Q: The target is a RICIN domain-containing protein from Streptosporangium, possibly just one domain of it: MLGKIIRTALAGLIMATTLSAITTTPAQATAAYRHFKSTWANRCLSVQGGSTSNGAFVVEWGCNTTPEQKWYWSGQNIVNAKSGKCLTSDSLSRAVIWDCHDWEAPEQDWWLSSRGPQGSGEWAVVNYKTGRLLGVSLSGPTRVALYKTEVDPEGSLTTWDIYAVA

The starting minibinder is: MSEFEEFKKEFLEFADEYIKENGLKVPKKKSEEYLDLMIRKIYNYHKSINPDDLDPEKISKEYINSQLLLSQ

The two are predicted to dock like this:
Amino acid sequence: MLGKIIRTALAGLIMATTLSAITTTPAQATAAYRHFKSTWANRCLSVQGGSTSNGAFVVEWGCNTTPEQKWYWSGQNIVNAKSGKCLTSDSLSRAVIWDCHDWEAPEQDWWLSSRGPQGSGEWAVVNYKTGRLLGVSLSGPTRVALYKTEVDPEGSLTTWDIYAVA
Amino acid sequence: MSEFEEFKKEFLEFADEYIKENGLKVPKKKSEEYLDLMIRKIYNYHKSINPDDLDPEKISKEYINSQLLLSQ
């Protein structure tokens, strides 16, 4: 019984490196850029005004080829290609970009949970600090919010098509 | 042992077995405290969306598979 508890420390290591370890040669910083396209709005996760500043709001915007709509994984971080900054839940649970911390910062760590049929490419994007889901807002200037699961029980506002882009 | 503690134990056990069976490489280590936080959030999330199908083997494999897919 207790012998398997010692083995559990190994599983903790896998959560830190899923981006770099398994499908390619060791990390040569070859990021696969992604769009995060809302299945509700058919628009892409972007940064307001193309800003690179800490605290800039993450928004939904018409999908295009600009780098502020391109994101890549670095461990559990979702990193903006234009700024090199991390998707972050701030102290008011708003989605912003902020300098990626080199310490354990769950507000900047995200996981994906499958939405829809196996292999559909549709995901919930969930914040490790709060358990809230990235979603589109039906109101407000940014049109992005972080939802508690009970606010969007059908997942209509919190489902993302995540796909590779150049 | 609480429901969460039992889930965490099994989640990690199945994840470890799945990693070994597929020859996956294990990268940067997280602290035990951070690992507990991460698994607790995963547990609470799945409990909220599907409380009657809280299966640590299924959930751990889906989590690992999603991370592998995104690392491509």
């Amino acid at each position: 019984m207790l012998g398997k508890i010692i083995r559990t420390a190994l599983a903790g290591l896998i959560m830190a490196t899923t981006l770099s370890a398994i499908t390619t040669t060791p990390a040569q910083a070859t990021a696969a850029y992604r769009h995060f396209k809302s299945t509700w709005a058919n628009r892409c996760l972007s940064v307001q005004g193309g800003s690179t500043s800490n605290g800039a709001f993450v928004v939904e915007w018409g999908c295009n080829t600009t780098p502020e709509q391109k994101w890549y994984w670095s461990g559990q971080n979702i990193v903006n290609a234009k700024s090199g900054k991390c998707l972050t839940s701030d102290s008011l649970s708003r989605a912003v970009i902020w300098d990626c911390h080199d310490w354990e910062a769950p507000e900047q760590d995200w996981w994906l949970s499958s939405r829809g049929p196996q292999g559909s490419g549709e995901w919930a994007v969930v914040n490790y600090k709060t358990g809230r889901l990235l979603g589109v807002s039906l109101s407000g200037p940014t049109r992005v919010a972080l939802y508690k699961t009970e606010v969007d029980p059908e997942g209509s506002l919190t489902t993302w098509d995540i796909y590779a882009v150049a | 042992m609480s429901e969460f503690e039992e889930f965490k134990k099994e989640f990690l056990e199945f994840a470890d077995e799945y990693i070994k069976e597929n020859g996956l490489k294990v990268p940067k280590k997280k602290s035990e405290e951070y690992l507990d936080l991460m698994i607790r959030k995963i547990y609470n999330y799945h409990k909220s969306i599907n409380p009657d199908d809280l299966d640590p083997e299924k959930i751990s494999k889906e989590y690992i598979n999603s991370q592998l897919l995104l690392s491509q």

A: All structures and binding outcomes here come from computational prediction, not from measurement.

Q: The first step substitutes I42W in the binder's second helix. What happens?

A: Predicted binding is far weaker. I42 rests against the target's W111 and Y128, whereas with tryptophan no reliable binding arrangement emerges. The large indole probably cannot fit where isoleucine does. The starting design remains the reference, which changes only when a step improves on it.

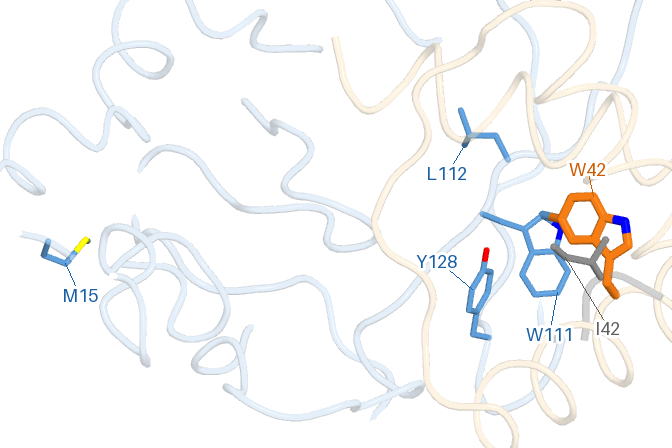
I42W is shown with the old side chain in gray, the new one in orange, and target residues M15, W111, L112 and Y128 in blue. Throughout, dashed lines are the polar contacts of just the one model drawn; a bond that most other predictions lack is treated as absent in the text.

Q: What about S31R, in the loop before that helix?

A: Computed binding goes down. S31 hydrogen-bonds to the target's E104 through both backbone and side chain. Arginine keeps the backbone bond and forms a salt bridge with E104, but the binder moves, separating its F11 from target M15 and its I42 from target Y128. The charge pairing apparently does not repay the disturbed fit.

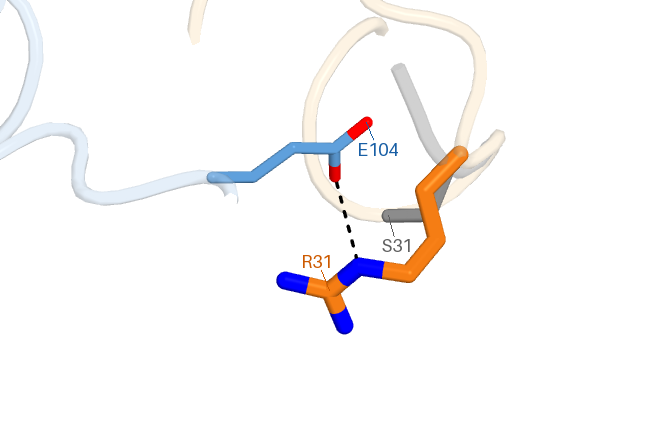
S31R is shown beside target E104, with the old binder laid onto the new pose.

Q: And S48A, in the second helix?

A: The score is about the same. Alanine replaces serine's hydrogen bond to target T149 with simple contact. Elsewhere, the backbone of binder L69 bonds to target R34, while binder K41 loses its packing against target Y128. The serine hydroxyl seems dispensable.

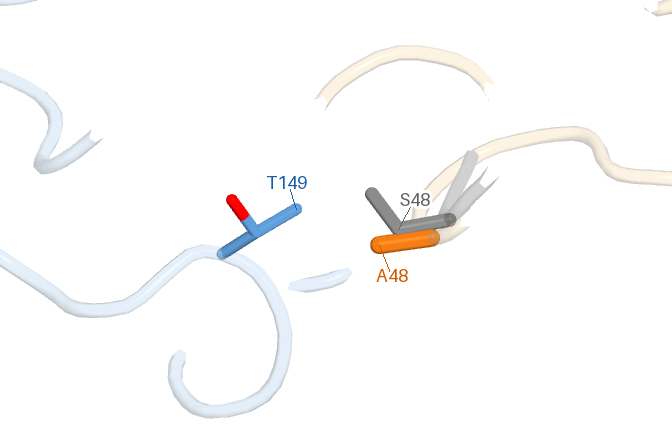
S48A is shown with target T149.

Q: What does I64V do in the third helix?

A: Predicted binding hardly changes. Neither side chain holds a consistent contact with the target. As the binder resettles, its K30 forms a salt bridge with target D109 and its L69 backbone bonds to target R34, while its F11 leaves target M15, to no net benefit.

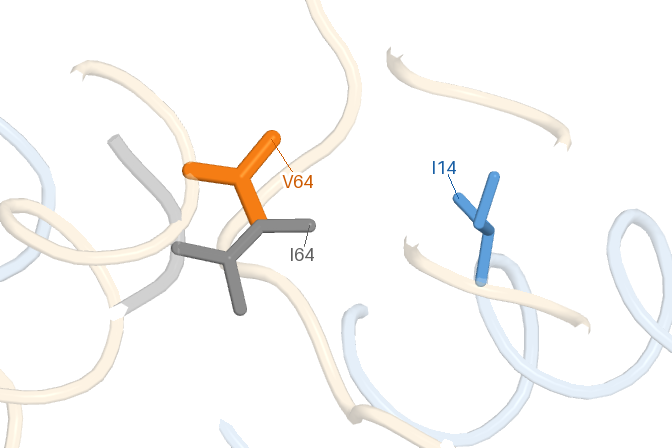
I64V is shown with target I14.

Q: How does Q67E fare in the same helix?

A: It is expected neither to help nor to hurt. Glutamine only grazes target Q76, W111 and L112, while glutamate lies against Q76 and hydrogen-bonds to it. However, the binder moves: its Y63 loses contact with target W111 and its bond to Y128, and its F11 leaves M15. These losses may cancel the gain.

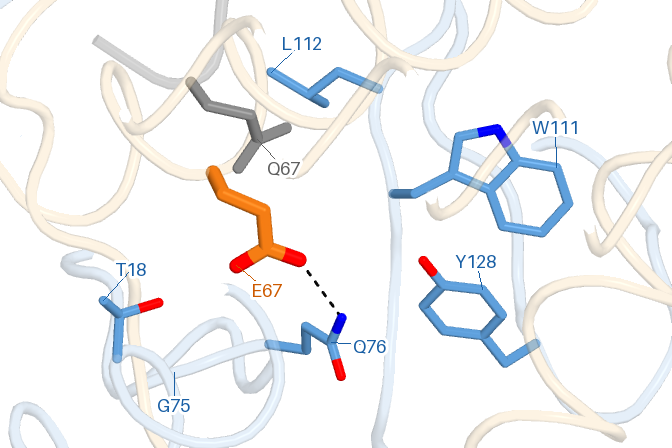
Q67E is shown among target T18, G75, Q76, W111, L112 and Y128.

Q: Back in the second helix, what comes of H46S?

A: Computed binding stays about level. Histidine merely brushes target S113, and the shorter serine has no lasting partner, so little is given up locally. The repositioned binder also tolerates losing the contact of F11 with target M15 and the bond from Y63 to target Y128.

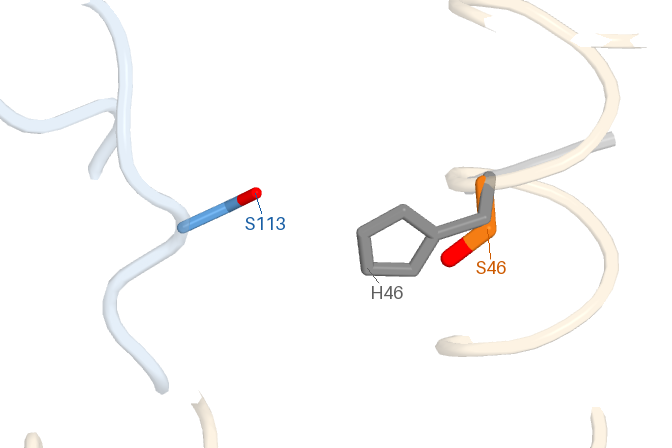
H46S is shown near target S113.

Q: What about L24M, in the loop after the first helix?

A: The modelled interface is about as good as before. Leucine touches target I22, and the more flexible methionine settles against nothing on the target. That hydrophobic contact appears to contribute little.

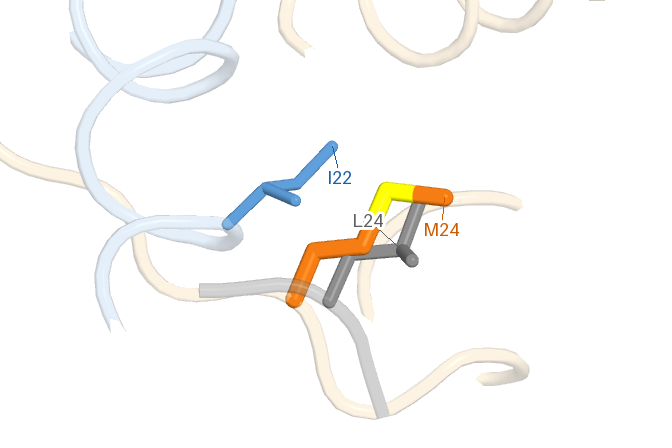
L24M is shown with target I22.

Q: And L69Y, in the third helix?

A: The variant is roughly equal by the score. Leucine skims target R34 and W123. Tyrosine bonds to R34 through its backbone and to the backbone of target I162 through its side chain. The contacts do not explain why these bonds bring no gain.

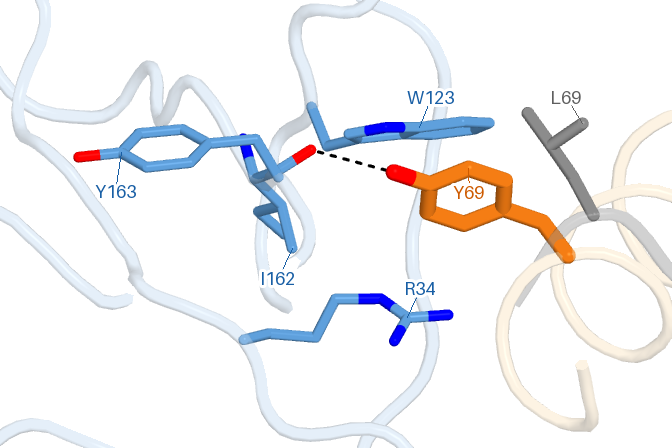
L69Y is shown with target R34, W123, I162 and Y163.

Q: What follows from L68N, next door?

A: Predicted binding is essentially unchanged. Leucine has only a glancing contact with target I22, and the polar asparagine keeps no regular contact, suggesting a peripheral position. The binder shifts and its F11 parts from target M15, again without evident cost.

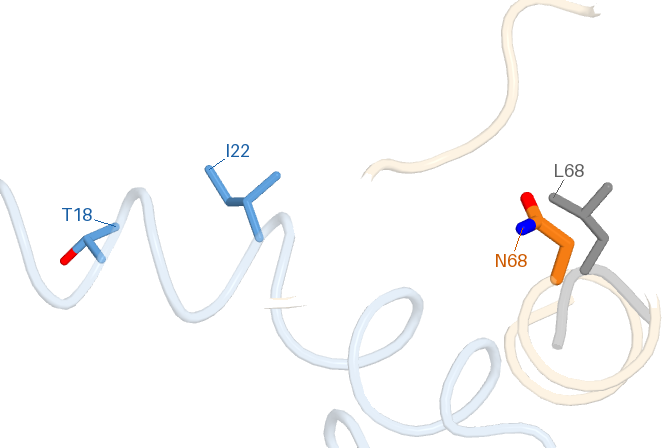
L68N is shown with target T18 and I22.

Q: How does K30M do, in the loop before the second helix?

A: Computed binding holds about steady. Lysine lightly touches target A16, E104 and D109, and methionine is similarly loose against Q76 and E104, with binder F11 slipping off target M15. Despite the nearby acids, the positive charge seems unnecessary.

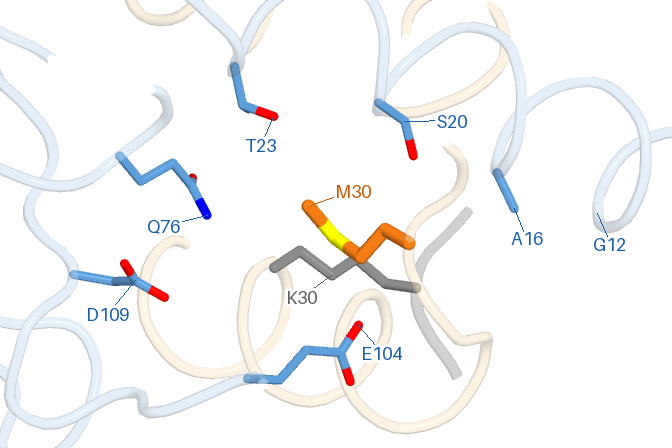
K30M is shown among target G12, A16, S20, T23, Q76, E104 and D109.

Q: What is the effect of Y34S, in the second helix?

A: The modelled interface deteriorates sharply. Tyrosine lays its ring against target E104 and P106 and hydrogen-bonds to D109; with serine, the binder cannot be placed with confidence. Serine retains a hydroxyl but probably lacks both the reach for that bond and the surface for that packing.

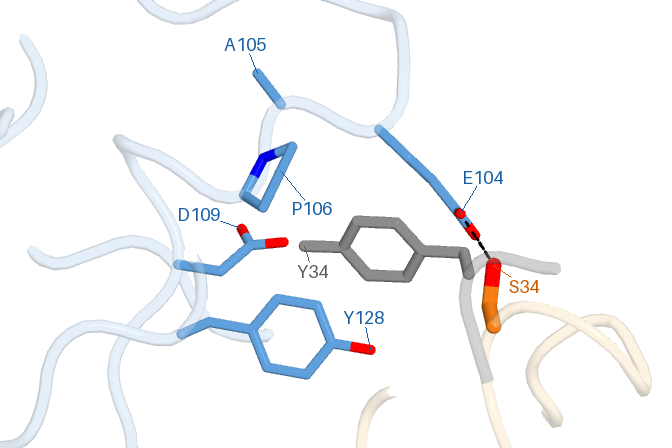
Y34S is shown with target E104, A105, P106, D109 and Y128.

Q: And L70I, near the end of the third helix?

A: There is little difference in predicted binding. Leucine contacts target W73 and L112, while isoleucine keeps only W73. The binder also moves, undoing the packing of its F11, K41 and S66 against target M15, Y128 and W123, respectively. The contacts leave unclear why this costs so little.

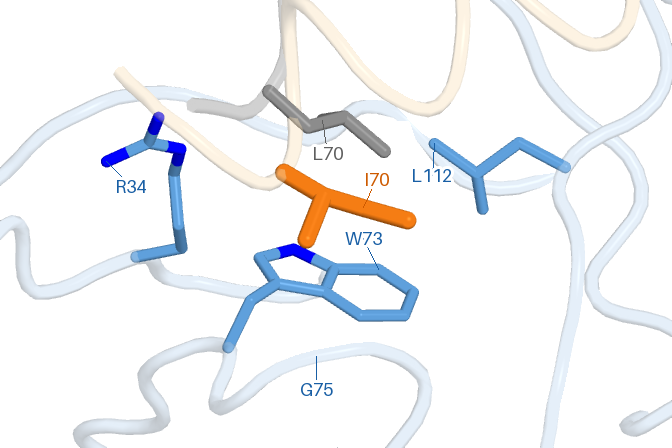
L70I is shown with target R34, W73, G75 and L112.

Q: Returning to the loop, what does K30Y do?

A: Predicted binding is much stronger. In place of lysine's faint contacts, tyrosine hydrogen-bonds to target Q76, and the binder repositions, with its L37 leaving target P106. Since methionine made no difference here, removing the charge is unlikely to be the explanation; a rigid ring that holds a hydroxyl toward Q76 is more plausible. This variant becomes the reference.

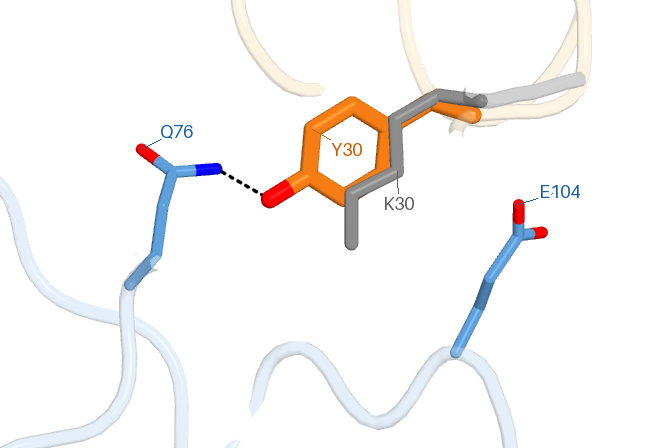
K30Y is shown with target Q76 and E104, with the old binder laid onto the new pose.

Q: On that background, what about M38I in the second helix?

A: It is expected to hurt badly. Methionine lies against target Y128, but the isoleucine variant yields no trustworthy complex. Both are hydrophobic, so shape is the likely cause: isoleucine branches close to the backbone and may be unable to follow the ring as a flexible chain can. The reference keeps M38.

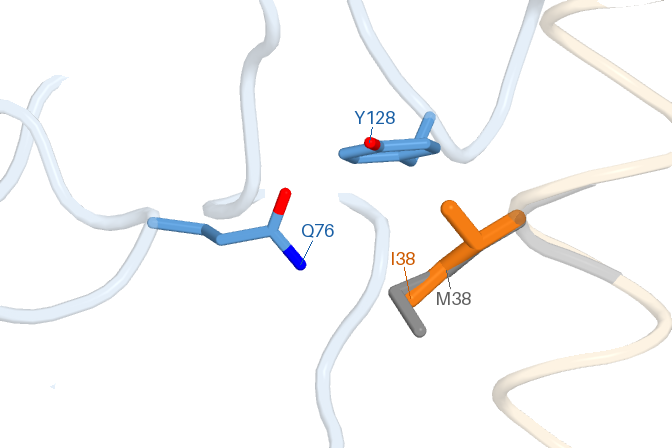
M38I is shown with target Q76 and Y128, with the variant laid onto the earlier design's pose.

Q: And K41L, a turn further along?

A: The variant is far inferior by the score. Lysine runs along target W111 and Y128 and hydrogen-bonds to the backbone of target K129. Leucine still touches both rings but cannot make that bond, and the binder shifts, its L37 regaining target P106. The polar tip of lysine probably anchors this region, and K41 stays.

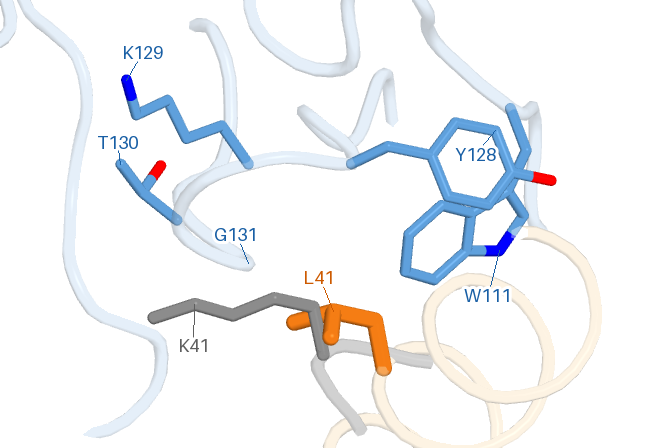
K41L is shown with target W111, Y128, K129, T130 and G131.

Q: What happens with P27V, in the loop after the first helix?

A: Computed binding goes up. Proline touched target T17 and A21 in the starting design but has no stable partner in the current reference. Valine meets A21 as the binder adjusts. The hydrophobic contact may help, as may freeing the backbone from proline's ring. The reference now carries K30Y and P27V.

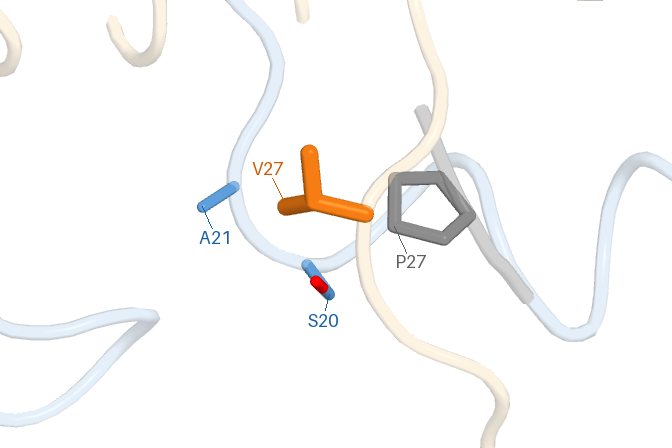
P27V is shown with target S20 and A21, with the old binder laid onto the new pose.

Q: How about S71N, at the end of the third helix?

A: Predicted binding is much the same. Serine grazes target I22 and T23, whereas asparagine rests against T17, and binder L37 comes onto target Y128 in the altered pose. This terminal position seems tolerant of either polar residue, and S71 is retained.

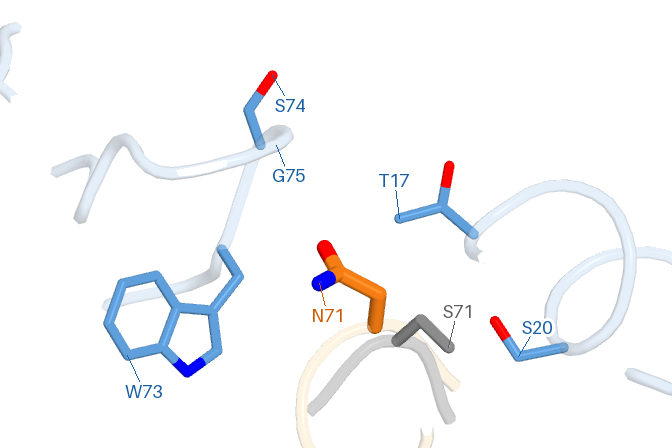
S71N is shown with target T17, S20, W73, S74 and G75, with the old binder laid onto the new pose.

Q: What does L70M do, just before it?

A: The modelled interface improves. Methionine keeps leucine's contacts with target W73 and L112 and also reaches Q76. The binder resettles so that its S66 hydrogen-bonds to the L112 backbone and its Q67 to Q76, although its Y63 leaves target W111 and S66 leaves W123. Isoleucine brought no gain here, albeit on the starting design, so a longer, unbranched chain probably suits this patch better. L70M joins the reference.

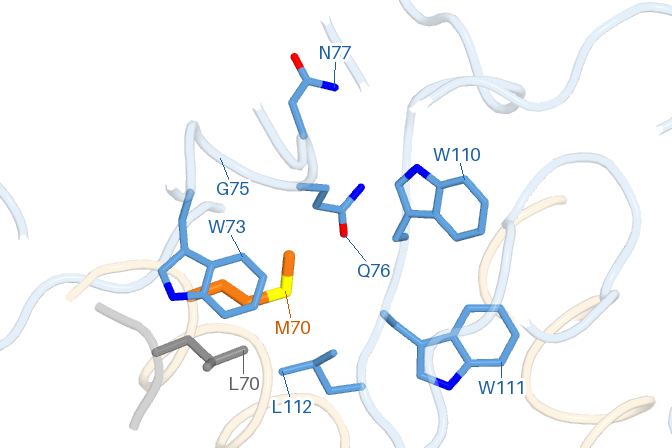
L70M is shown with target W73, G75, Q76, N77, W110, W111 and L112, with the old binder laid onto the new pose.

Q: Which design is best overall?

A: The one combining P27V, K30Y and L70M. Its predicted binding is far stronger than the starting design's, and its interface is modelled with confidence. Its sequence is: MSEFEEFKKEFLEFADEYIKENGLKVVKKYSEEYLDLMIRKIYNYHKSINPDDLDPEKISKEYINSQLLMSQ

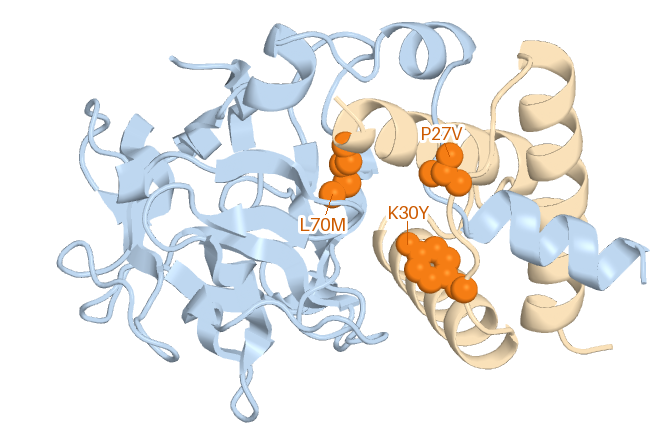
The final complex is shown with the target in pale blue, the binder in pale orange, and the side chains that differ from the start as orange spheres.

Q: What does this target want from a binder?

A: The predictions favor a closely fitted second helix across target P106, W111 and Y128. On the binder, that means tyrosine at 34 to pack and reach target D109, flexible methionine at 38, lysine at 41 to bond with the target's K129 backbone, and a moderately sized hydrophobic residue at 42. Binder Y45 covers target W111, S113, V126, L133 and T149, though no step tests it.

Around this core, they favor tyrosine at binder position 30 and methionine at 70, both engaging target Q76, and a small serine at 31 facing target E104. Valine is preferred to proline at 27, although its partner changes from target A21 to M15 in the final model. Contacts with the target's N-terminal stretch vary between poses and are a less certain guide.

The changes to avoid are extra bulk at 42, a short side chain at 34, early branching at 38, loss of the polar tip at 41, and arginine at 31. A new hydrogen bond or salt bridge alone does not ensure stronger predicted binding; the surrounding fit matters too.